# Designing a helical minibinder against FliS

A surface that mixes oily and polar groups poses a double problem: a binder must cover the hydrophobic side chains while leaving the polar ones with either water or a new partner. The site on the flagellar secretion chaperone FliS, from Gammaproteobacteria, is such a surface, formed mostly by helices.

Target sequence: MNSQLAVDSYAQVHRSSAVESASPHKLICMLFDGALERIAQAKGAMEYGNIEMKGGKINSAITIVGGLRESLDPDQGGDIAENLDALYIYIQNILMKAHLENNPEKLDEAAHLLNELRSAWAQIGE

Starting minibinder, 94 residues: MSEFFSSRRGRRERRREKFKKILEEHFGGFGKSPDELAEIIYEQVNKDLRGFRKIKKEFEKDPESSAEVKEELAELLEVLGGSSDALRELLARV

In silico complex, binder last:
Amino acid sequence: MNSQLAVDSYAQVHRSSAVESASPHKLICMLFDGALERIAQAKGAMEYGNIEMKGGKINSAITIVGGLRESLDPDQGGDIAENLDALYIYIQNILMKAHLENNPEKLDEAAHLLNELRSAWAQIGE
Amino acid sequence: MSEFFSSRRGRRERRREKFKKILEEHFGGFGKSPDELAEIIYEQVNKDLRGFRKIKKEFEKDPESSAEVKEELAELLEVLGGSSDALRELLARV
Repeated sequence: MNSQLAVDSYAQVHRSSAVESASPHKLICMLFDGALERIAQAKGAMEYGNIEMKGGKINSAITIVGGLRESLDPDQGGDIAENLDALYIYIQNILMKAHLENNPEKLDEAAHLLNELRSAWAQIGE
Repeated sequence: MSEFFSSRRGRRERRREKFKKILEEHFGGFGKSPDELAEIIYEQVNKDLRGFRKIKKEFEKDPESSAEVKEELAELLEVLGGSSDALRELLARV
């Protein structure tokens, strides 16, 4: 018998509610974390020479950054939204170049920028 | 045809649909539908952006009163608003 199902069901329901505890700022931070995780996985795949996994993880990170771009409304955010969109485009471009050039330093640069943005958003939610 | 309807509103709706697909594909399991998650994230992001605009505007009007802006917020304003020369330089390297 798998006791993990009972523990997961009880603890998840009782602690709750990922729904109740998942503030909107936490959801935003989770998008950044998702992209960062994929970049780390791509870097590992690059180290082991797994080109298919590297490409898949980089594409997933690019897709997540695309979702961050799609949450921007220039009418509401003005110049800040425009600058942030340009920064996201830059990140997507260096992720693409990291794949094409097999360059782990460009993965590190993308991760650094995303981590700075994540940190700033986490501080807003405090 | 009414191509004007595909302007600002149509672009926003297409962006939101792409975002929902990303949420469905990569972040399922939050106990809410992808539609609900996308709307929550969209509204909060843009609420925060409106707040940043107000703070930036107050800072430009009276920098001394904004000297009490929290350090973490000032750093964000420098990255997004105060480092436009650095951002231009980065984009020019494309």

All structures and binding effects here are computed, and none is measured. Each design edits the parent, meaning the best binder so far. FliS residues are always labelled as the target's, and all other positions belong to the binder.

## Design 1

The edits are F to V at position 27, D to H at position 48 and L to R at position 80. In the parent, F27 (helix 2) rests on target G34, D48 (helix 3) hydrogen-bonds to target H25 and W121, and L80 (helix 5) lies against target I80 and L84.

The combination is predicted to be strongly deleterious, and no reliable bound arrangement emerges. Lost aromatic bulk, disturbed hydrogen bonds or a long cation near hydrophobic groups could each contribute.

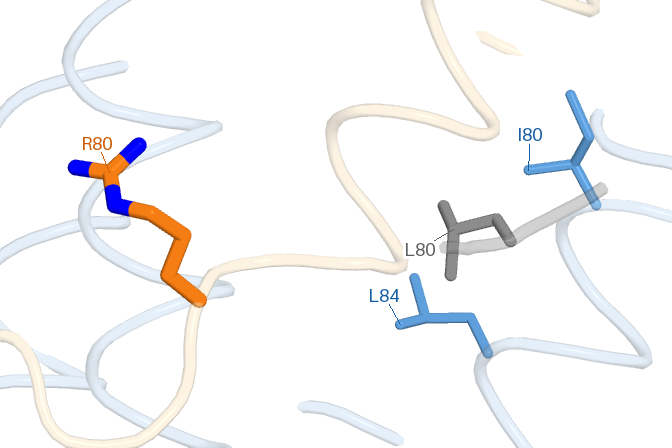
L to R at position 80, overlaid on the parent's pose, with the old side chain gray, the new one orange and target I80 and L84 blue. Dashes in these pictures mark polar contacts in a single prediction; some don't hold up in repeat predictions, and the text doesn't count them.

## Design 2

This design makes R to I at position 8, L to F at position 37 and F to Y at position 52. R8 has no lasting partner, L37 grazes target L27, and F52 (helix 3) sits against target I80 and I124.

These edits are expected to hurt badly. The binder cannot be placed with confidence, perhaps because tyrosine brings a hydroxyl into a greasy patch, though the other edits may share the blame.

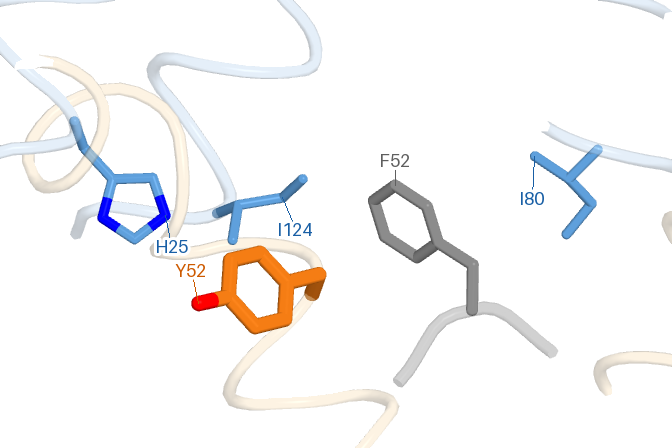
F to Y at position 52, overlaid on the parent's pose near target H25, I80 and I124.

## Design 3

Two lysines change: K to M at position 18 and K to R at position 56. K18 makes no stable contact, and K56 only brushes target I80.

The pair is predicted to be highly deleterious, leaving the binding mode uncertain. The contacts do not explain why.

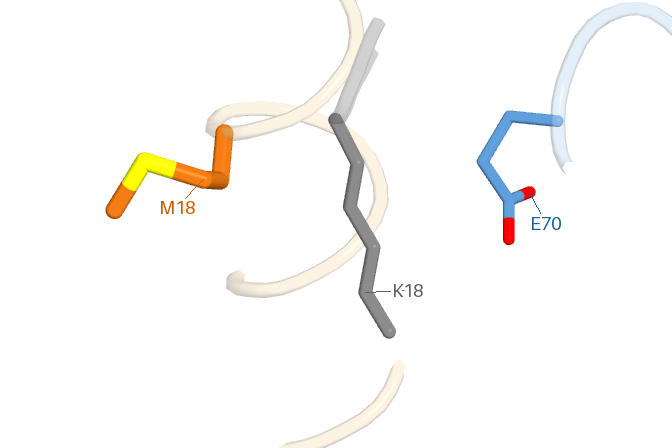
K to M at position 18, overlaid on the parent's pose with target E70.

## Design 4

Here the edits are K to H at position 18, Q to L at position 44 and L to F at position 76. K18 lacks a steady partner, and L76 (helix 5) touches target A120. Q44 (helix 3) fits against target P24, H25 and I28, hydrogen-bonding to the histidine.

The set is expected to hurt severely, and no dependable complex results. Leucine cannot make glutamine's hydrogen bond, which is one possible cause among several.

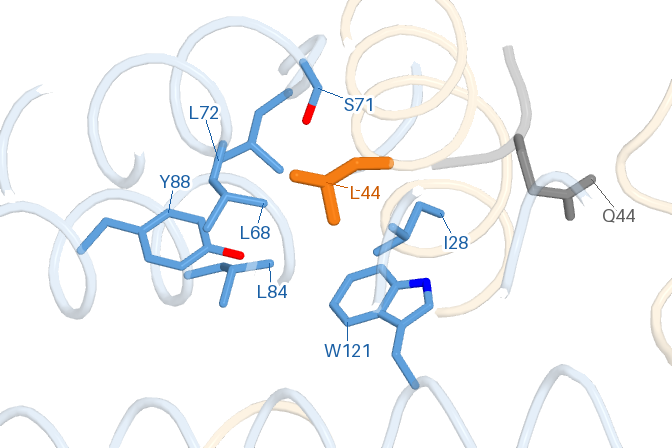
Q to L at position 44, overlaid on the parent's pose with target I28, S71 and W121.

## Design 5

This design combines F to I at position 19, I to V at position 22 and R to Y at position 50. On helix 2, F19 covers target L31 and G67, and I22 meets target T63 and I64. R50 hydrogen-bonds to target Q76.

A strongly deleterious effect is predicted, with no trustworthy placement. Shrinking two neighboring hydrophobic side chains may loosen helix 2, although losing the arginine could also matter.

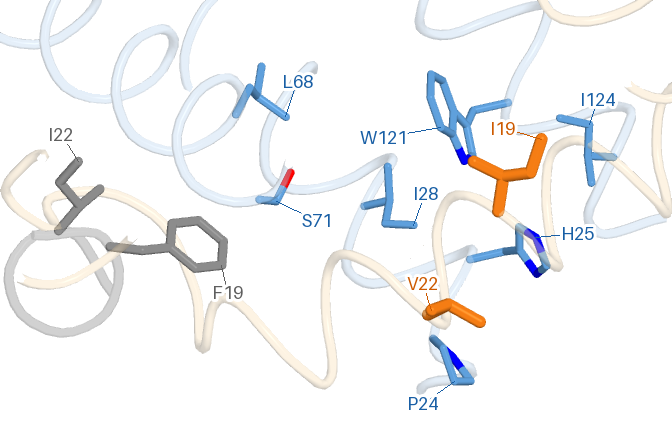
F to I at position 19 and I to V at position 22, overlaid on the parent's pose with target P24, H25, I28 and W121.

## Design 6

The edits are I to E at position 22 and E to R at position 43. I22 leans on target T63 and I64, while E43 (helix 3) has no regular contact.

Together they are expected to help, and this design becomes the parent. E22 keeps both contacts and adds a hydrogen bond to target S60, while R43 remains unengaged. Glutamate plausibly suits this partly polar patch, its methylenes packing while its carboxylate accepts the bond, but its effect is not isolated.

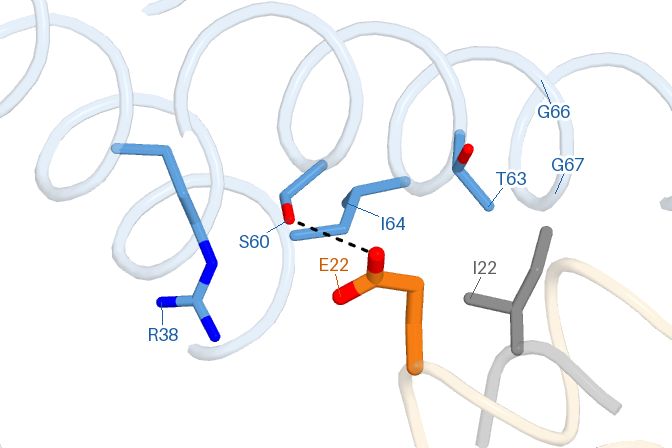
I to E at position 22, with target R38, S60, T63 and I64.

## Design 7

Next come H to M at position 26, L to F at position 76 and V to N at position 94. H26 (helix 2) skims target R38, L76 now touches target L117, and the terminal V94 rests on target Y90.

The trio is predicted to be beneficial and is carried forward. M26 reaches target L31, R38 and I64, F76 spans target L117 and A120, and N94 stays on target Y90. Fuller hydrophobic coverage is the likely reason. Design 4 also contained F76, so a losing combination need not condemn each member.

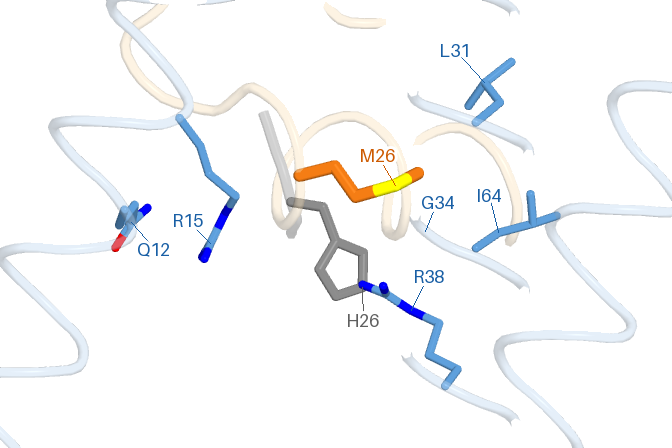
H to M at position 26, with target L31, R38 and I64.

## Design 8

This design pairs F to Y at position 27 with Q to V at position 44. F27 now nestles among target L27, M30 and L31, and Q44 contacts target P24, H25 and I28.

The pair is expected to hurt greatly. Y27 retains only target M30, and M26 loses target L31, whereas V44 keeps glutamine's neighbors. The hydroxyl may push the ring out of its nonpolar seat, though valine could contribute.

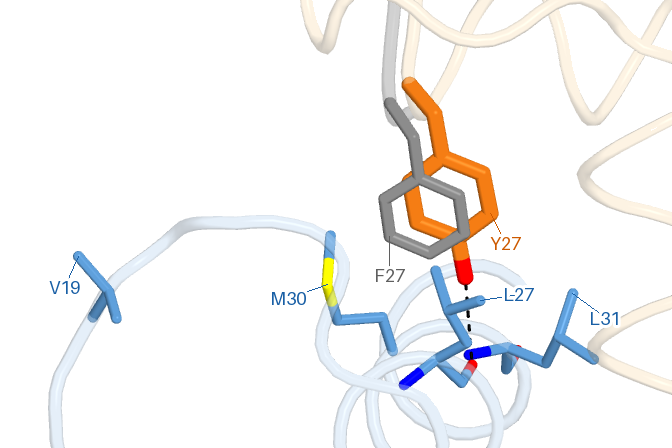
F to Y at position 27, with target L27, M30 and L31.

## Design 9

Helix 3 receives N to Y at position 46 and F to K at position 52. N46 hydrogen-bonds to the backbone of target S71 and D73, and F52 lies on target A120, W121 and I124.

These edits are predicted to be severely deleterious, and the model finds no convincing complex. Tyrosine probably cannot reproduce the compact amide's bonds, and lysine would put a charge on a hydrophobic surface.

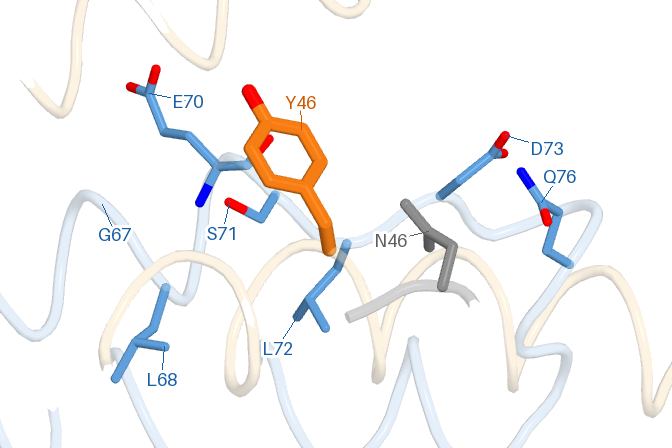
N to Y at position 46, overlaid on the parent's pose near target S71, D73 and Q76.

## Design 10

The edits are E to I at position 22, D to W at position 48 and L to Q at position 80. E22 forms a salt bridge with target R38 and a hydrogen bond with target S60. D48 bonds to target H25 and W121, and L80 contacts target N83 and L84.

The combination is expected to hurt substantially. I22 and W48 still pack but lose those polar bonds, and Q80 disengages. Since isoleucine served at position 22 in the starting design, bulky W48 and detached Q80 seem the likelier causes.

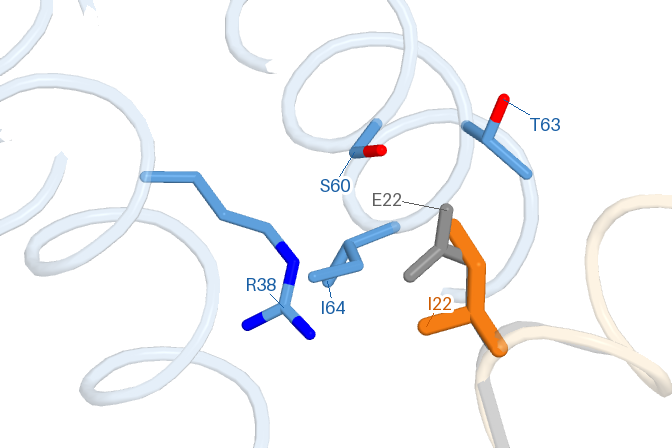
E to I at position 22, with target R38, S60, T63 and I64.

## Design 11

Two leucines change: L to W at position 49 and L to I at position 80. L49 (helix 3) tucks against target L72 and G77, and L80 against target N83 and L84.

The result is predicted to be strongly deleterious. W49 touches target Q76 and G77, binder I80 keeps only its backbone bond to target N83, and D48 loses both hydrogen bonds. The large indole may displace its neighbor on the helix.

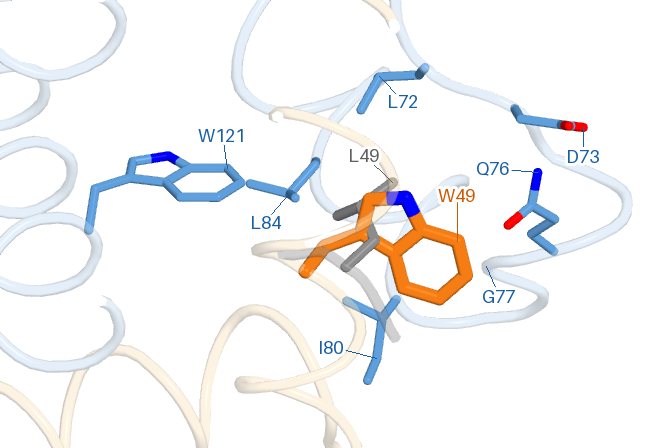
L to W at position 49, with target L72, Q76, G77 and W121.

## Design 12

This design makes E to L at position 22 and L to D at position 80. E22 bonds to target R38 and S60, and L80 sits on target N83 and L84.

The pair is predicted to be neutral, so the parent stays. L22 touches target S60 and T63, and D80 touches target I80. Unless the edits offset each other, neither the salt bridge nor leucine at position 80 appears essential, which casts suspicion on W48 in design 10.

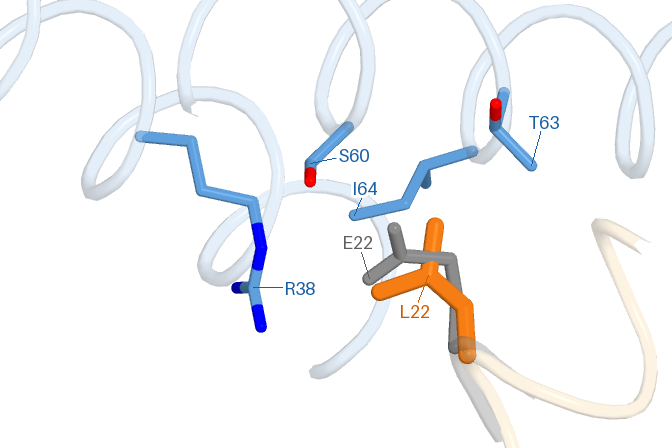
E to L at position 22, with target R38, S60, T63 and I64.

## Design 13

The edits are E to Q at position 25 and N to W at position 94. E25 (helix 2) just reaches target R38, and N94 lies on target Y90.

Little change is expected, and neither edit is kept. Q25 stays peripheral. W94 finds target H112, L113 and E116, but helix 6 loses contacts with target L87 and Y90, so gains and losses may cancel.

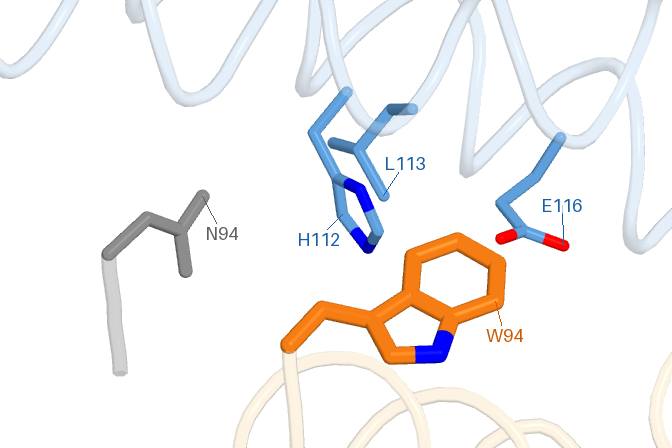
N to W at position 94, with the parent overlaid on the new pose near target H112, L113 and E116.

## Design 14

Helix 3 takes V to Q at position 45 and R to L at position 53. V45 touches target I28 and S71, while R53 hydrogen-bonds to the backbone of target Q76.

The effect is predicted to be neutral, and the parent stands. Q45 reaches target L72 and W121 and hydrogen-bonds to target Y88 and the backbone of target L68. L53 lies on target G77 and I80. The new bonds may merely repay the cost of burying an amide and losing arginine's bond.

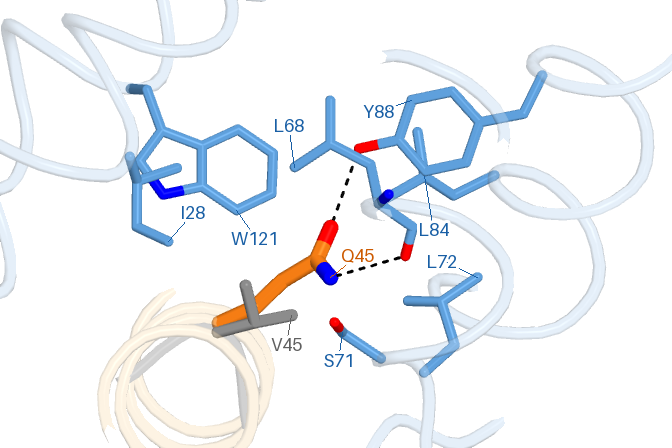
V to Q at position 45, with target L68, L72, Y88 and W121.

## Design 15

Here the edits are L to K at position 49 and F to L at position 52. L49 contacts target L72 and G77, and F52 covers target A120, W121 and I124.

They are expected to hurt sharply, and no bound structure is credible. Adding charge while removing aromatic surface probably undermines this hydrophobic cluster.

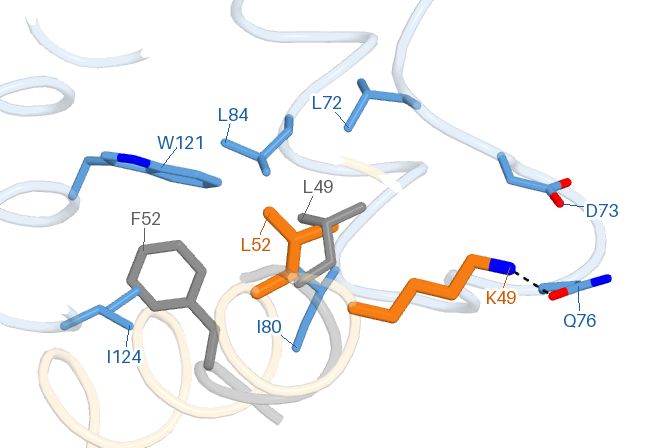
L to K at position 49 and F to L at position 52, with target L72, I80, W121 and I124.

## Design 16

This design tries K to A at position 18 and F to L at position 30. K18 glances off target T63, and F30, in a loop, touches target V19.

Both together are predicted to be neutral, and they are not retained. A18 remains marginal and L30 still meets target V19, suggesting that this contact needs no ring.

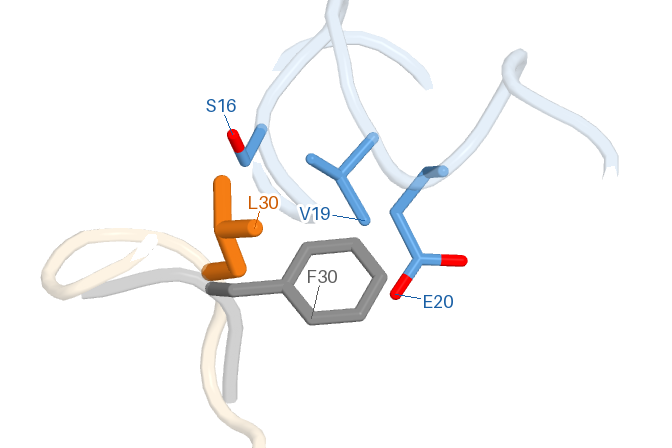
F to L at position 30, with target S16, V19 and E20.

## Design 17

The edits are E to M at position 22 and L to I at position 90. E22 bonds to target R38 and S60, and L90 (helix 6) rests against target Y90 and L113.

This pair is expected to help and gives the new parent. M22 lies on target S60 and I64, I90 keeps leucine's partners, and R12 gains a salt bridge with target E70. Flexible methionine may fit without the cost of stripping water from a charge, though neither edit is tested alone.

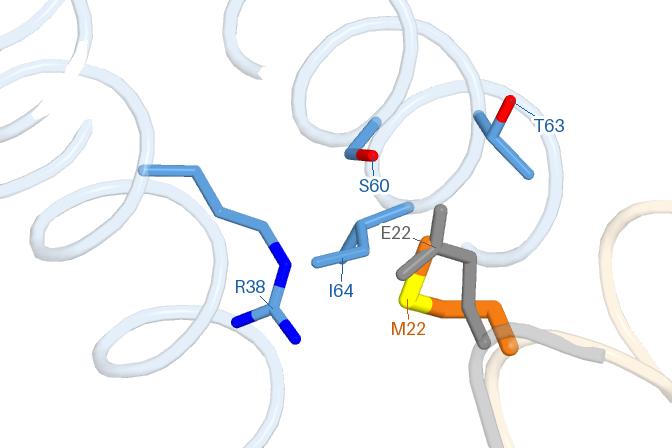
E to M at position 22, with target R38, S60, T63 and I64.

## Design 18

This design combines Q to N at position 44, L to V at position 80 and R to F at position 93. Q44 spans target P24, H25 and I28, L80 touches target N83 and L84, and R93 (helix 6) pairs with target E109.

The set is predicted to be deleterious and is dropped. N44 reaches only target P24, V80 still touches target L84, and F93 has no stable partner. Shorter reach and the lost salt bridge are plausible causes.

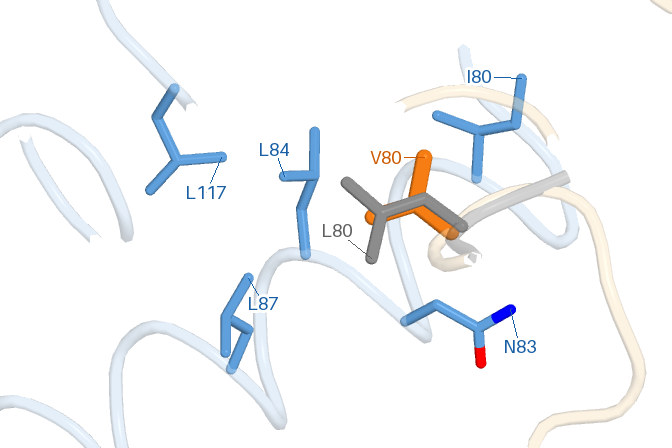
L to V at position 80, with target I80, N83 and L84.

## What the predictions favor

The best binder is design 17, which inherits from designs 6 and 7 and is predicted to be far better than the start. It differs from the start by M22, M26, R43, F76, I90 and N94.

Final sequence: MSEFFSSRRGRRERRREKFKKMLEEMFGGFGKSPDELAEIIYRQVNKDLRGFRKIKKEFEKDPESSAEVKEELAEFLEVLGGSSDALREILARN

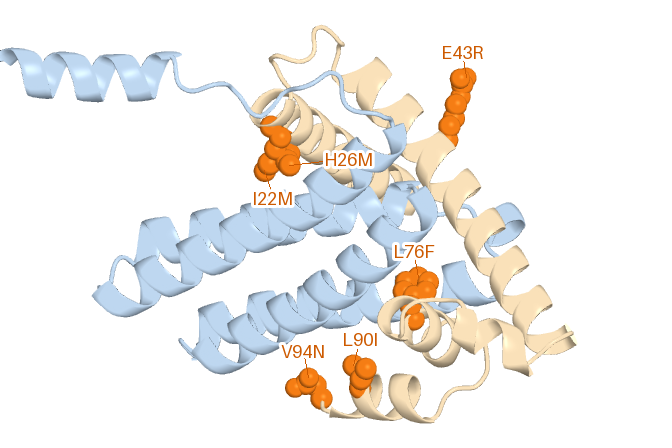
The final complex, with the target pale blue, the binder pale orange and side chains that differ from the start as orange spheres.

On helix 3, the predictions favor polar side chains of the right length beside hydrophobic ones. Q44 spans target P24, H25 and I28, N46 bonds to the target backbone, and D48 bonds to target H25 and W121. L49 and F52 supply nonpolar cover around target W121.

The flanking helices favor hydrophobic bulk: F19, M22, M26 and F27 around target L31 and I64, F76 against target L117 and A120, and an aliphatic residue at position 90 on target Y90. R12, R15 and R93 add salt bridges to target E70 and E109.

Positions 25, 30, 45, 53 and 94 appear to allow alternatives, while position 80 gives mixed results. Because edits always come in groups, blame is tentative, but the predictions argue against hydroxyls on the rings at 27 and 52, lysine at 49 or 52, shorter side chains at 44, and bulky aromatics at 46, 48 or 49.